Biochemist: How does a nanobody grip a surface made largely of small aliphatic side chains, with few charges to pair with? That is the problem at this site on CutA, the divalent-cation tolerance protein of Tepidimonas charontis.

The target sequence is MRLDPPNPSDPPGASIVVVLTTVAQRQQAQTLARALVEQRLAACAQIDAIESVYHWDGALQQEPEYRLWLKTTAERVPAAVAALRAQHPYTLPQIVVLAAQASTDYARWVGAQVQP

The starting nanobody is DVQLVESGGGSVQAGGSLRLSCAASGRTSSLHMMAWFRQAPGKEREFVVAILLQLDFISYADSVKGRFTISVDNAKDTVYLQMNSLKPEDTAVYYCAAYDLFSESGPVPSYWGLGTQVTVSS

Predicted structure:
């Protein structure tokens, strides 16, 4: 734990990256989650059931999907995104990258878990 | 295509400072992330710092936190690495790298510069 004042160039707390993707079936989400964590591309992969509303084929669609929240670092993001693209069941997968602040201990744990 | 050209390397005594530049040209609007890597003789290339360009989100390797600062001049498509409190262990060739995260380039940077030498003497 740092006791010194924060460096002005550092963000408050520690930083992690969250990668989001969505699949149609729970088993697809589970398969991706295990693959990314086993390959140390994400420290944690969380799955939630969602409802998606969007236009497709000229009509408004509403259907259940499953969303993955992958916790990782900026260093590992390119490999995580590449692995998602390679293994994703959709032809046009949603892959969204978010910057996030986390507690120092959690960010350190994330960094340790995604060491190759 | 994108080309990356590093500059600003050189020799400095321990405790000194250097500022590296990485000028990007070509189709730079497709870039999502830029990074600096370094490679000392006989060692593997190691991560130094990355910036997620559109998010202004920066992540430093632990070995350089508090000493190095990355910044971006979007008007010039140039990334800078300010290196302060340099140590002999920072001696390496420093490479600028750029990513089109959502293209088919895979897990490695889409583009690399040729590198610039940094030498820190005791």
């Amino acid at each position: 734990m740092r006791l010194d004042p924060p460096n002005p160039s550092d963000p408050p707390g520690a930083s992690i990256v969250v990668v989001l993707t969505t699949v149609a079936q729970r088993q697809q989400a589970q398969t991706l989650a295990r693959a990314l964590v086993e390959q140390r591309l994400a420290a944690c992969a969380q799955i939630d059931a969602i409802e998606s509303v969007y236009h497709w084929d000229g009509a408004l669609q509403q259907e259940p999907e499953y969303r993955l929240w992958l916790k990782t670092t900026a260093e590992r993001v390119p490999a995580a995104v590449a692995a998602l693209r390679a293994q994703h069941p959709y032809t046009l997968p949603q892959i969204v990258v978010l910057a996030a602040q986390a507690s120092t201990d959690y960010a350190r744990w994330v960094g340790a878990q995604v060491q190759p | 295509d994108v080309q990356l050209v590093e500059s600003g390397g050189g020799s400095v005594q321990a405790g000194g400072s250097l500022r590296l530049s990485c000028a990007a040209s070509g189709r730079t609007s497709s870039l999502h992330m830029m990074a600096w890597f370094r490679q000392a003789p006989g060692k593997e290339r190691e991560f130094v710092v990355a910036i997620l360009l559109q998010l202004d989100f920066i992540s430093y390797a632990d070995s350089v936190k508090g000493r190095f600062t990355i910044s971006v001049d979007n008007a010039k498509d140039t990334v800078y690495l300010q290196m302060n409190s340099l140590k002999p262990e920072d001696t390496a060739v420093y490479y600028c790298a750029a990513y089109d995260l959502f293209s088919e380039s895979g897990p490695v940077p889409s583009y690399w510069g040729l590198g610039t030498q940094v030498t820190v003497s005791s």

Structural biologist: The structures and outcomes are all computational predictions, untested by experiment. Numbering runs sequentially along each chain, without an antibody scheme. The target offers a helical face, including Ala74, Val77, Pro78, Val81 and Arg85, beside strands carrying Val17, Val97 and Ala99. Each mutant is built on the best design so far, the incumbent, and compared with it.

Biochemist: Does the nanobody mutant F57R/S59G/G106R retain less predicted affinity than the starting design?

Structural biologist: Yes, it retains less. In the starting design, Phe57 of CDR2 lies against the target's Ser15, Ile16, Val17 and Ala99, while Ser59 grazes Ala74 and Gly106 of CDR3 grazes Pro78 and Ala82. The mutant has no reliable pose. Arginine seems ill suited to these mostly nonpolar patches, but the mutations cannot be judged separately.

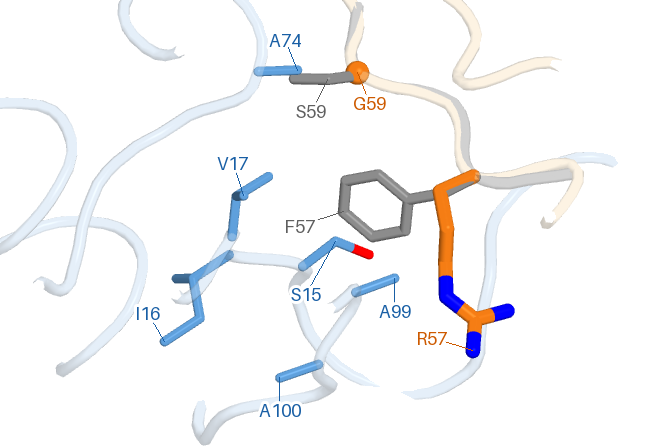
F57R and S59G overlaid on the earlier pose near Ser15, Val17, Ala74 and Ala99, with old side chains gray, new ones orange and target residues blue. Throughout, dashed lines are the polar contacts of just the one model drawn; the description keeps to bonds found in a majority of the models.

Biochemist: How would you classify the predicted effect of F102L on binding?

Structural biologist: Decreased. Phe102 in CDR3 rests on the target's Val81, Ile95 and Val97, and makes a backbone hydrogen bond to Arg85. With leucine, no dependable placement emerges. Leucine is still hydrophobic, so the ring's size or flat shape probably matters.

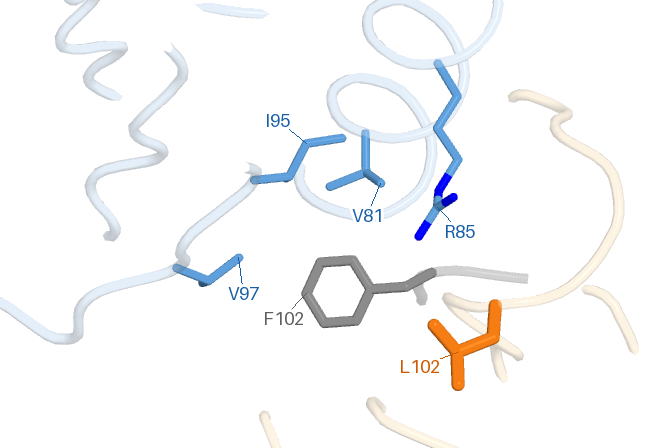
F102L beside the target's Val81, Arg85, Ile95 and Val97.

Biochemist: What do you predict L101M does to target engagement?

Structural biologist: Probably little change, so the incumbent stays. Leu101 in CDR3 sits against the target's Val77 and Pro78, whereas the more flexible methionine only brushes Arg85. The whole pose differs, so this tie does not show that the two side chains do the same job.

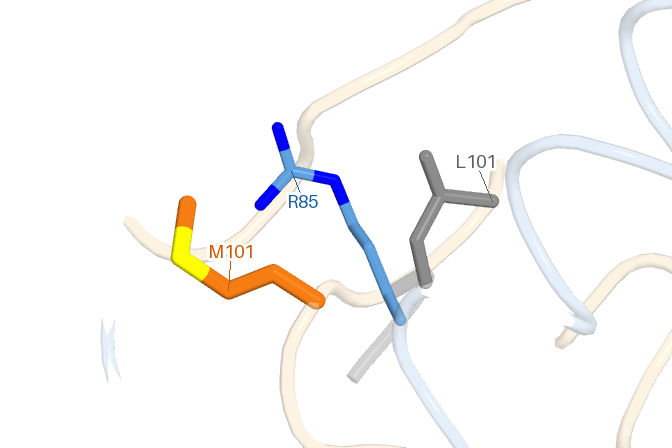
L101M near the target's Arg85, with the old binder overlaid on the new pose.

Biochemist: Is L55N expected to hold less affinity than the incumbent?

Structural biologist: Yes, less. Leu55 in CDR2 covers the target's Leu98 and Ala99, and the asparagine mutant cannot be placed with confidence. The side chains are similar in size, which suggests that a polar amide is a poor partner for this nonpolar stretch.

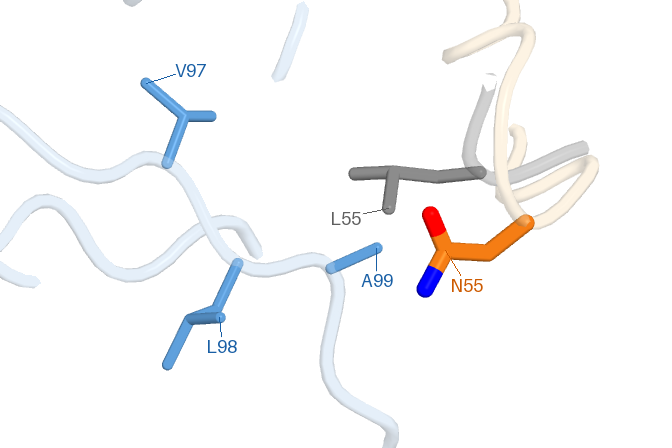
L55N beside the target's Val97, Leu98 and Ala99.

Biochemist: Is modelled binding increased, decreased or unchanged with F57W?

Structural biologist: Decreased. Phenylalanine's fit against the target's Ser15 to Val17 and Ala99 gives way to an uncertain pose. Aromatic character alone is evidently insufficient, and the larger indole may not fit against these strands.

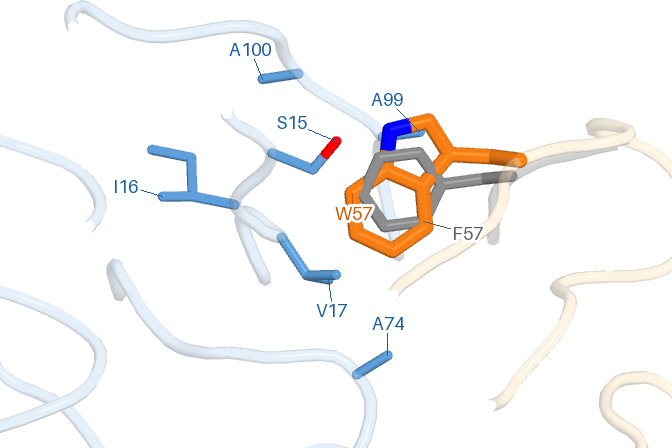
F57W among the target's Ser15, Ile16, Val17, Ala74 and Ala99.

Biochemist: What consequence do you expect from F57W/Y99L/F102W?

Structural biologist: Probably weaker engagement. Both contacting phenylalanines grow, and Tyr99 in CDR3 gives up the ring that lies on the target's Pro78. No convincing complex is predicted. F57W is unfavorable alone, so this says little about the other mutations.

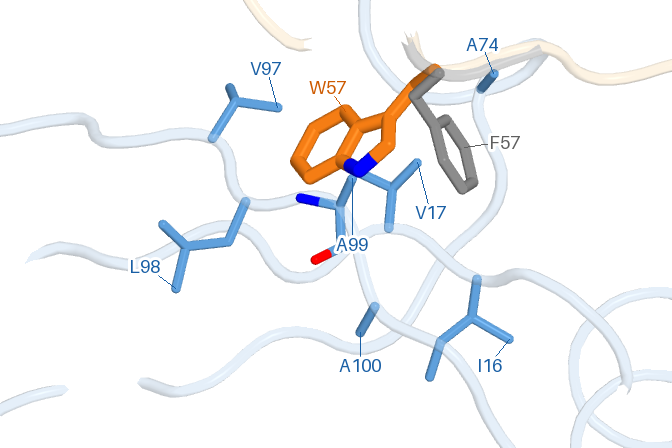
F57W overlaid on the earlier pose near the target's Ile16, Val17, Val97 and Ala99.

Biochemist: Does A50V/Y99W/S103Y retain less computed affinity?

Structural biologist: Yes, it does. In the incumbent, Ala50 of CDR2 skims the target's Ala74, Tyr99 meets Pro78, and Ser103 of CDR3 makes a backbone hydrogen bond to Arg85. Every replacement adds bulk, and the pose becomes unreliable. Crowding is plausible, though I cannot say where.

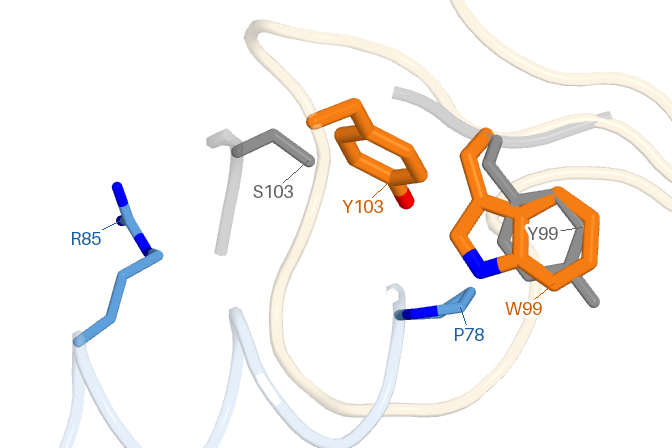
Y99W and S103Y overlaid on the earlier pose near the target's Pro78 and Arg85.

Biochemist: How would you classify the predicted effect of P107V?

Structural biologist: Increased, by a large margin, and this becomes the incumbent. Pro107 in CDR3 leans on the target's Ala79 and Ala82, yet the valine replacing it only grazes Arg85. The gains lie elsewhere: the nanobody's Val108 settles onto Pro78 and Val81, and Leu101 acquires a backbone hydrogen bond to Arg85. Phe102 loses its own bond to Arg85 and its contact with Val81. Proline restricts backbone angles, so I infer that removing it lets the loop lie more favorably along the helix.

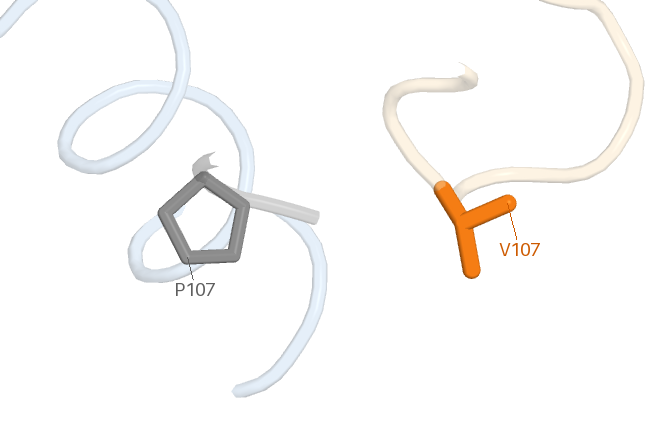
P107V with the old binder overlaid on the new pose, and no target residue close enough to draw.

Biochemist: What do you predict for S103Y alone, on that new background?

Structural biologist: Probably much weaker engagement. Ser103 makes its backbone hydrogen bond to the target's Arg85, but the tyrosine mutant has no trustworthy pose. Tyrosine has the same backbone atoms, so its bulk may be disturbing the loop that positions them. That could also contribute to the earlier result with A50V/Y99W/S103Y.

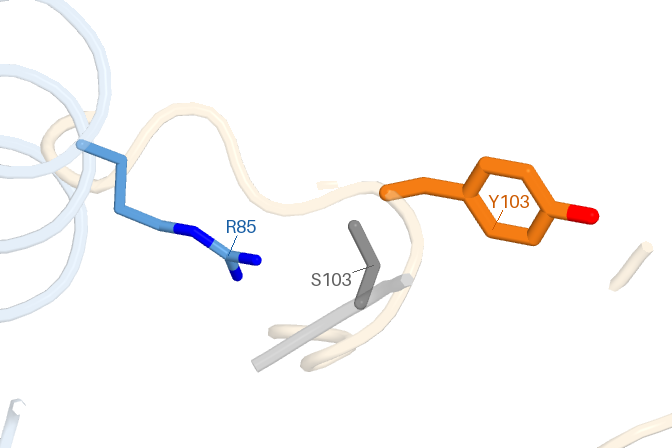
S103Y overlaid on the earlier pose beside the target's Arg85.

Biochemist: Does L52F retain less predicted affinity than the incumbent?

Structural biologist: No, it holds more, and it is carried forward. Leu52 in CDR2 scarcely reaches the target's Val17 and Val97, whereas phenylalanine nestles against Val17, Ala74 and Val77. The ring appears to fill a hydrophobic space between strand and helix that leucine leaves partly empty.

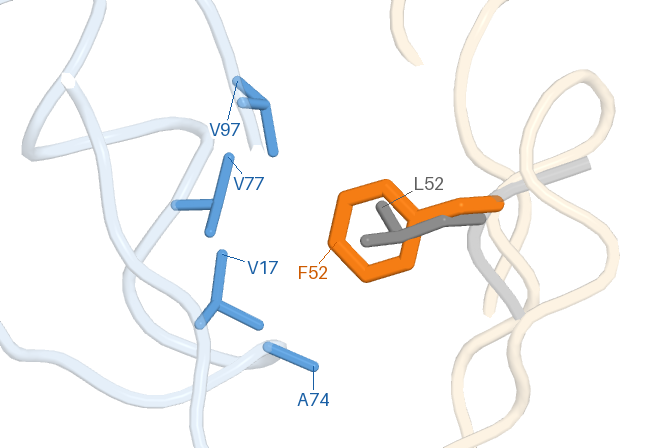
L52F among the target's Val17, Ala74, Val77 and Val97.

Biochemist: Is computed binding increased, decreased or unchanged with L31I/M34V/P109K?

Structural biologist: Essentially unchanged, so these are not kept. Positions 31 and 34 in CDR1 and 109 in CDR3 make no persistent target contact before or after. Elsewhere, the nanobody's Lys65 picks up the target's Pro12, while Phe102 loses Val97. Those shifts may offset each other.

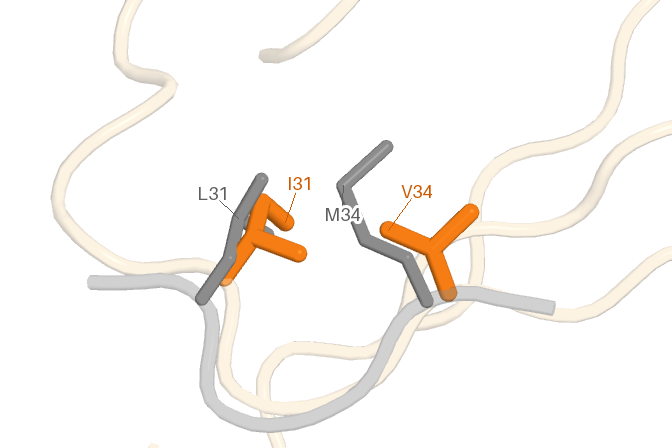
L31I and M34V, with no target residue close enough to draw.

Biochemist: What consequence do you expect from L55D?

Structural biologist: Probably far weaker engagement. In this incumbent, Leu55 only lightly touches the target's Val97 and Ala99, yet aspartate leaves no credible pose. A carboxylate is costly to desolvate beside nonpolar groups. Together with L55N, this suggests that even a light contact can need hydrophobic character.

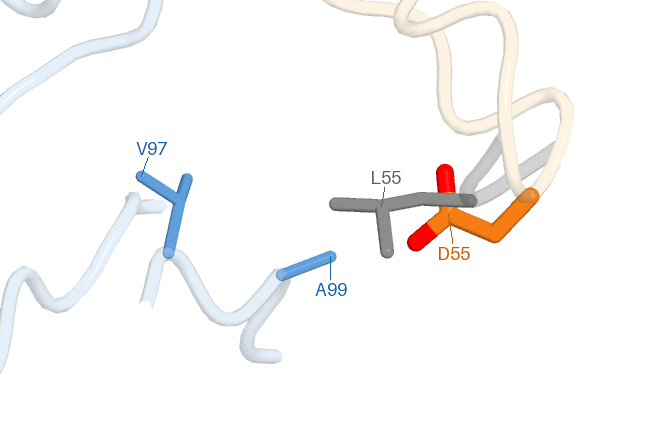
L55D overlaid on the earlier pose near the target's Val97 and Ala99.

Biochemist: Is S59Y/F102Q/V108K expected to retain less affinity?

Structural biologist: Yes, far less. In the incumbent, Ser59 brushes the target's Ala74, Phe102 covers Ile95 and Val97, and Val108 lies across Pro78, Val81 and Ala82. The mutant cannot be positioned reliably. Glutamine and lysine put polarity and charge on hydrophobic patches, a likely cost, although the bulky Tyr59 could also contribute.

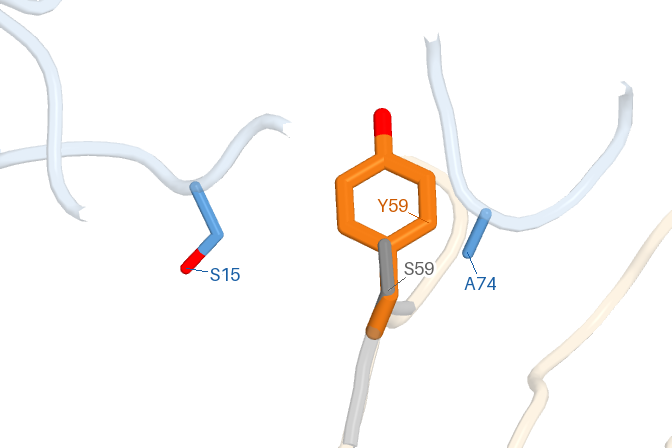
S59Y overlaid on the earlier pose near the target's Ser15 and Ala74.

Biochemist: How would you classify the predicted effect of H32N/I58R/P109K?

Structural biologist: Increased, making this the incumbent. None of these positions, in CDR1, CDR2 and CDR3 respectively, touches the target steadily before or after. Phe57 even loses the target's Val17, and Val108 loses Pro78, so the contacts do not explain the gain. P109K also appears in the earlier tie, but never alone, and no single mutation can take the credit.

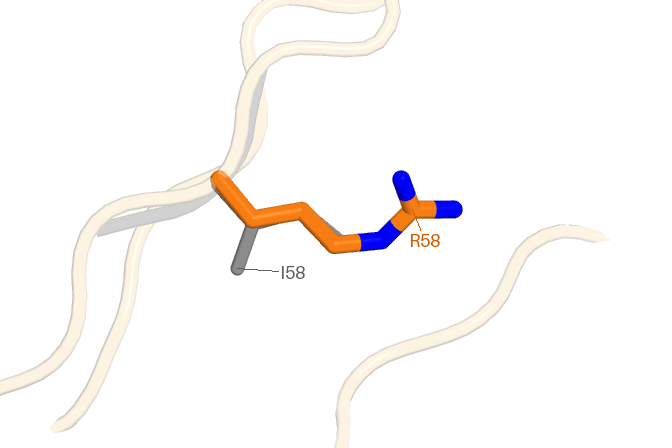
I58R, with no target residue close enough to draw.

Biochemist: What do you predict L55R/F57I/Y99L does to engagement?

Structural biologist: Probably weakens it greatly. The incumbent has Leu55 skimming the target's Val97 and Ala99, Phe57 on Ser15 and Ala99, and Tyr99 on Pro78. The mutant adds a charge, removes both rings and yields no dependable pose. That fits the earlier difficulty with polar residues at 55, without isolating a cause.

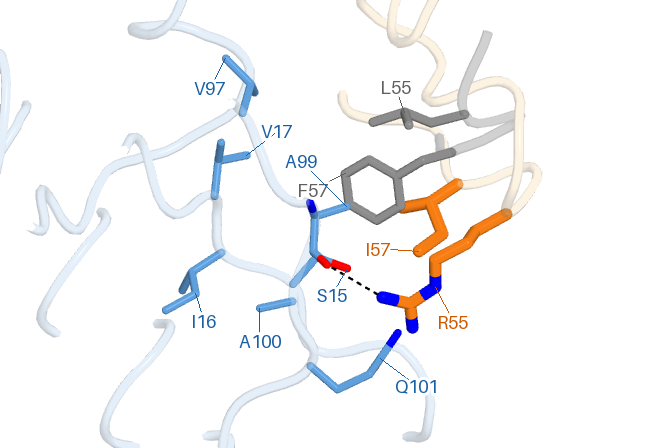
F57I and L55R near the target's Ser15, Val17, Val97 and Ala99.

Biochemist: Does F52D retain less predicted affinity than the incumbent?

Structural biologist: Yes, much less. Phe52 now contacts the target's Val17, Ala74, Val77 and Val97, and with aspartate the pose is uncertain. Phenylalanine outperforms both leucine and aspartate, as one would expect if this space rewards nonpolar bulk and offers a charge no partner.

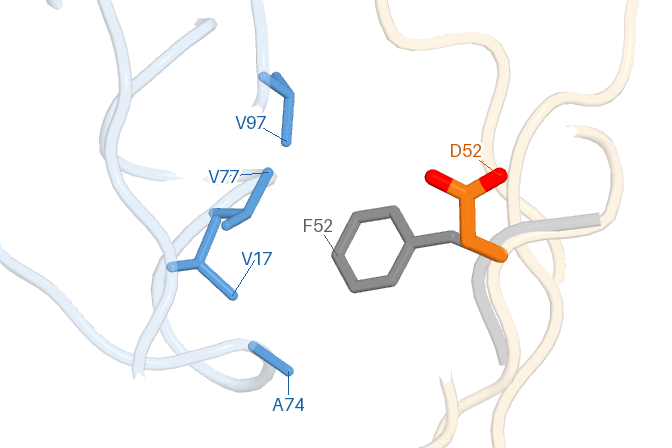
F52D overlaid on the earlier pose among the target's Val17, Ala74, Val77 and Val97.

Biochemist: Which design comes out best overall?

Structural biologist: The one carrying H32N/L52F/I58R/P107V/P109K. Its predicted binding is far better than that of the starting design, and its interface is modelled with confidence.

Its sequence is DVQLVESGGGSVQAGGSLRLSCAASGRTSSLNMMAWFRQAPGKEREFVVAIFLQLDFRSYADSVKGRFTISVDNAKDTVYLQMNSLKPEDTAVYYCAAYDLFSESGVVKSYWGLGTQVTVSS

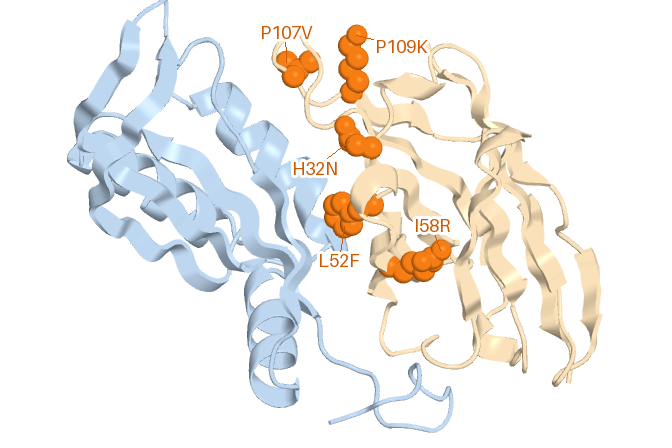
The whole final complex, with the target pale blue, the binder pale orange and side chains that differ from the start as orange spheres.

Biochemist: So what does this target want from a binder?

Structural biologist: The predictions favor closely fitted hydrophobic side chains. Phenylalanine is preferred at nanobody position 52, between the target's strands and helix, at 57, against Ser15 and Ala99, and at 102, against Ile95 and Val97. Leucine suits 55. On the helix, Tyr99 meets the target's Pro78, Leu101 meets Val77 and Pro78, and Val108 meets Val81 and Ala82, though the evidence for those exact side chains is thinner. Met33 on Pro78 and framework Phe47 on Glu75 complete the packing, but neither is varied.

The target's Arg85 is held through backbone hydrogen bonds from Leu101, Ser103 and Gly106, so loop shape seems important, with a small residue favored at 103 and valine over proline at 107. The changes to avoid, on these predictions, are aspartate at 52, polar or charged groups at 55, an indole at 57, a shrink to leucine at 102 and a bulky ring at 103.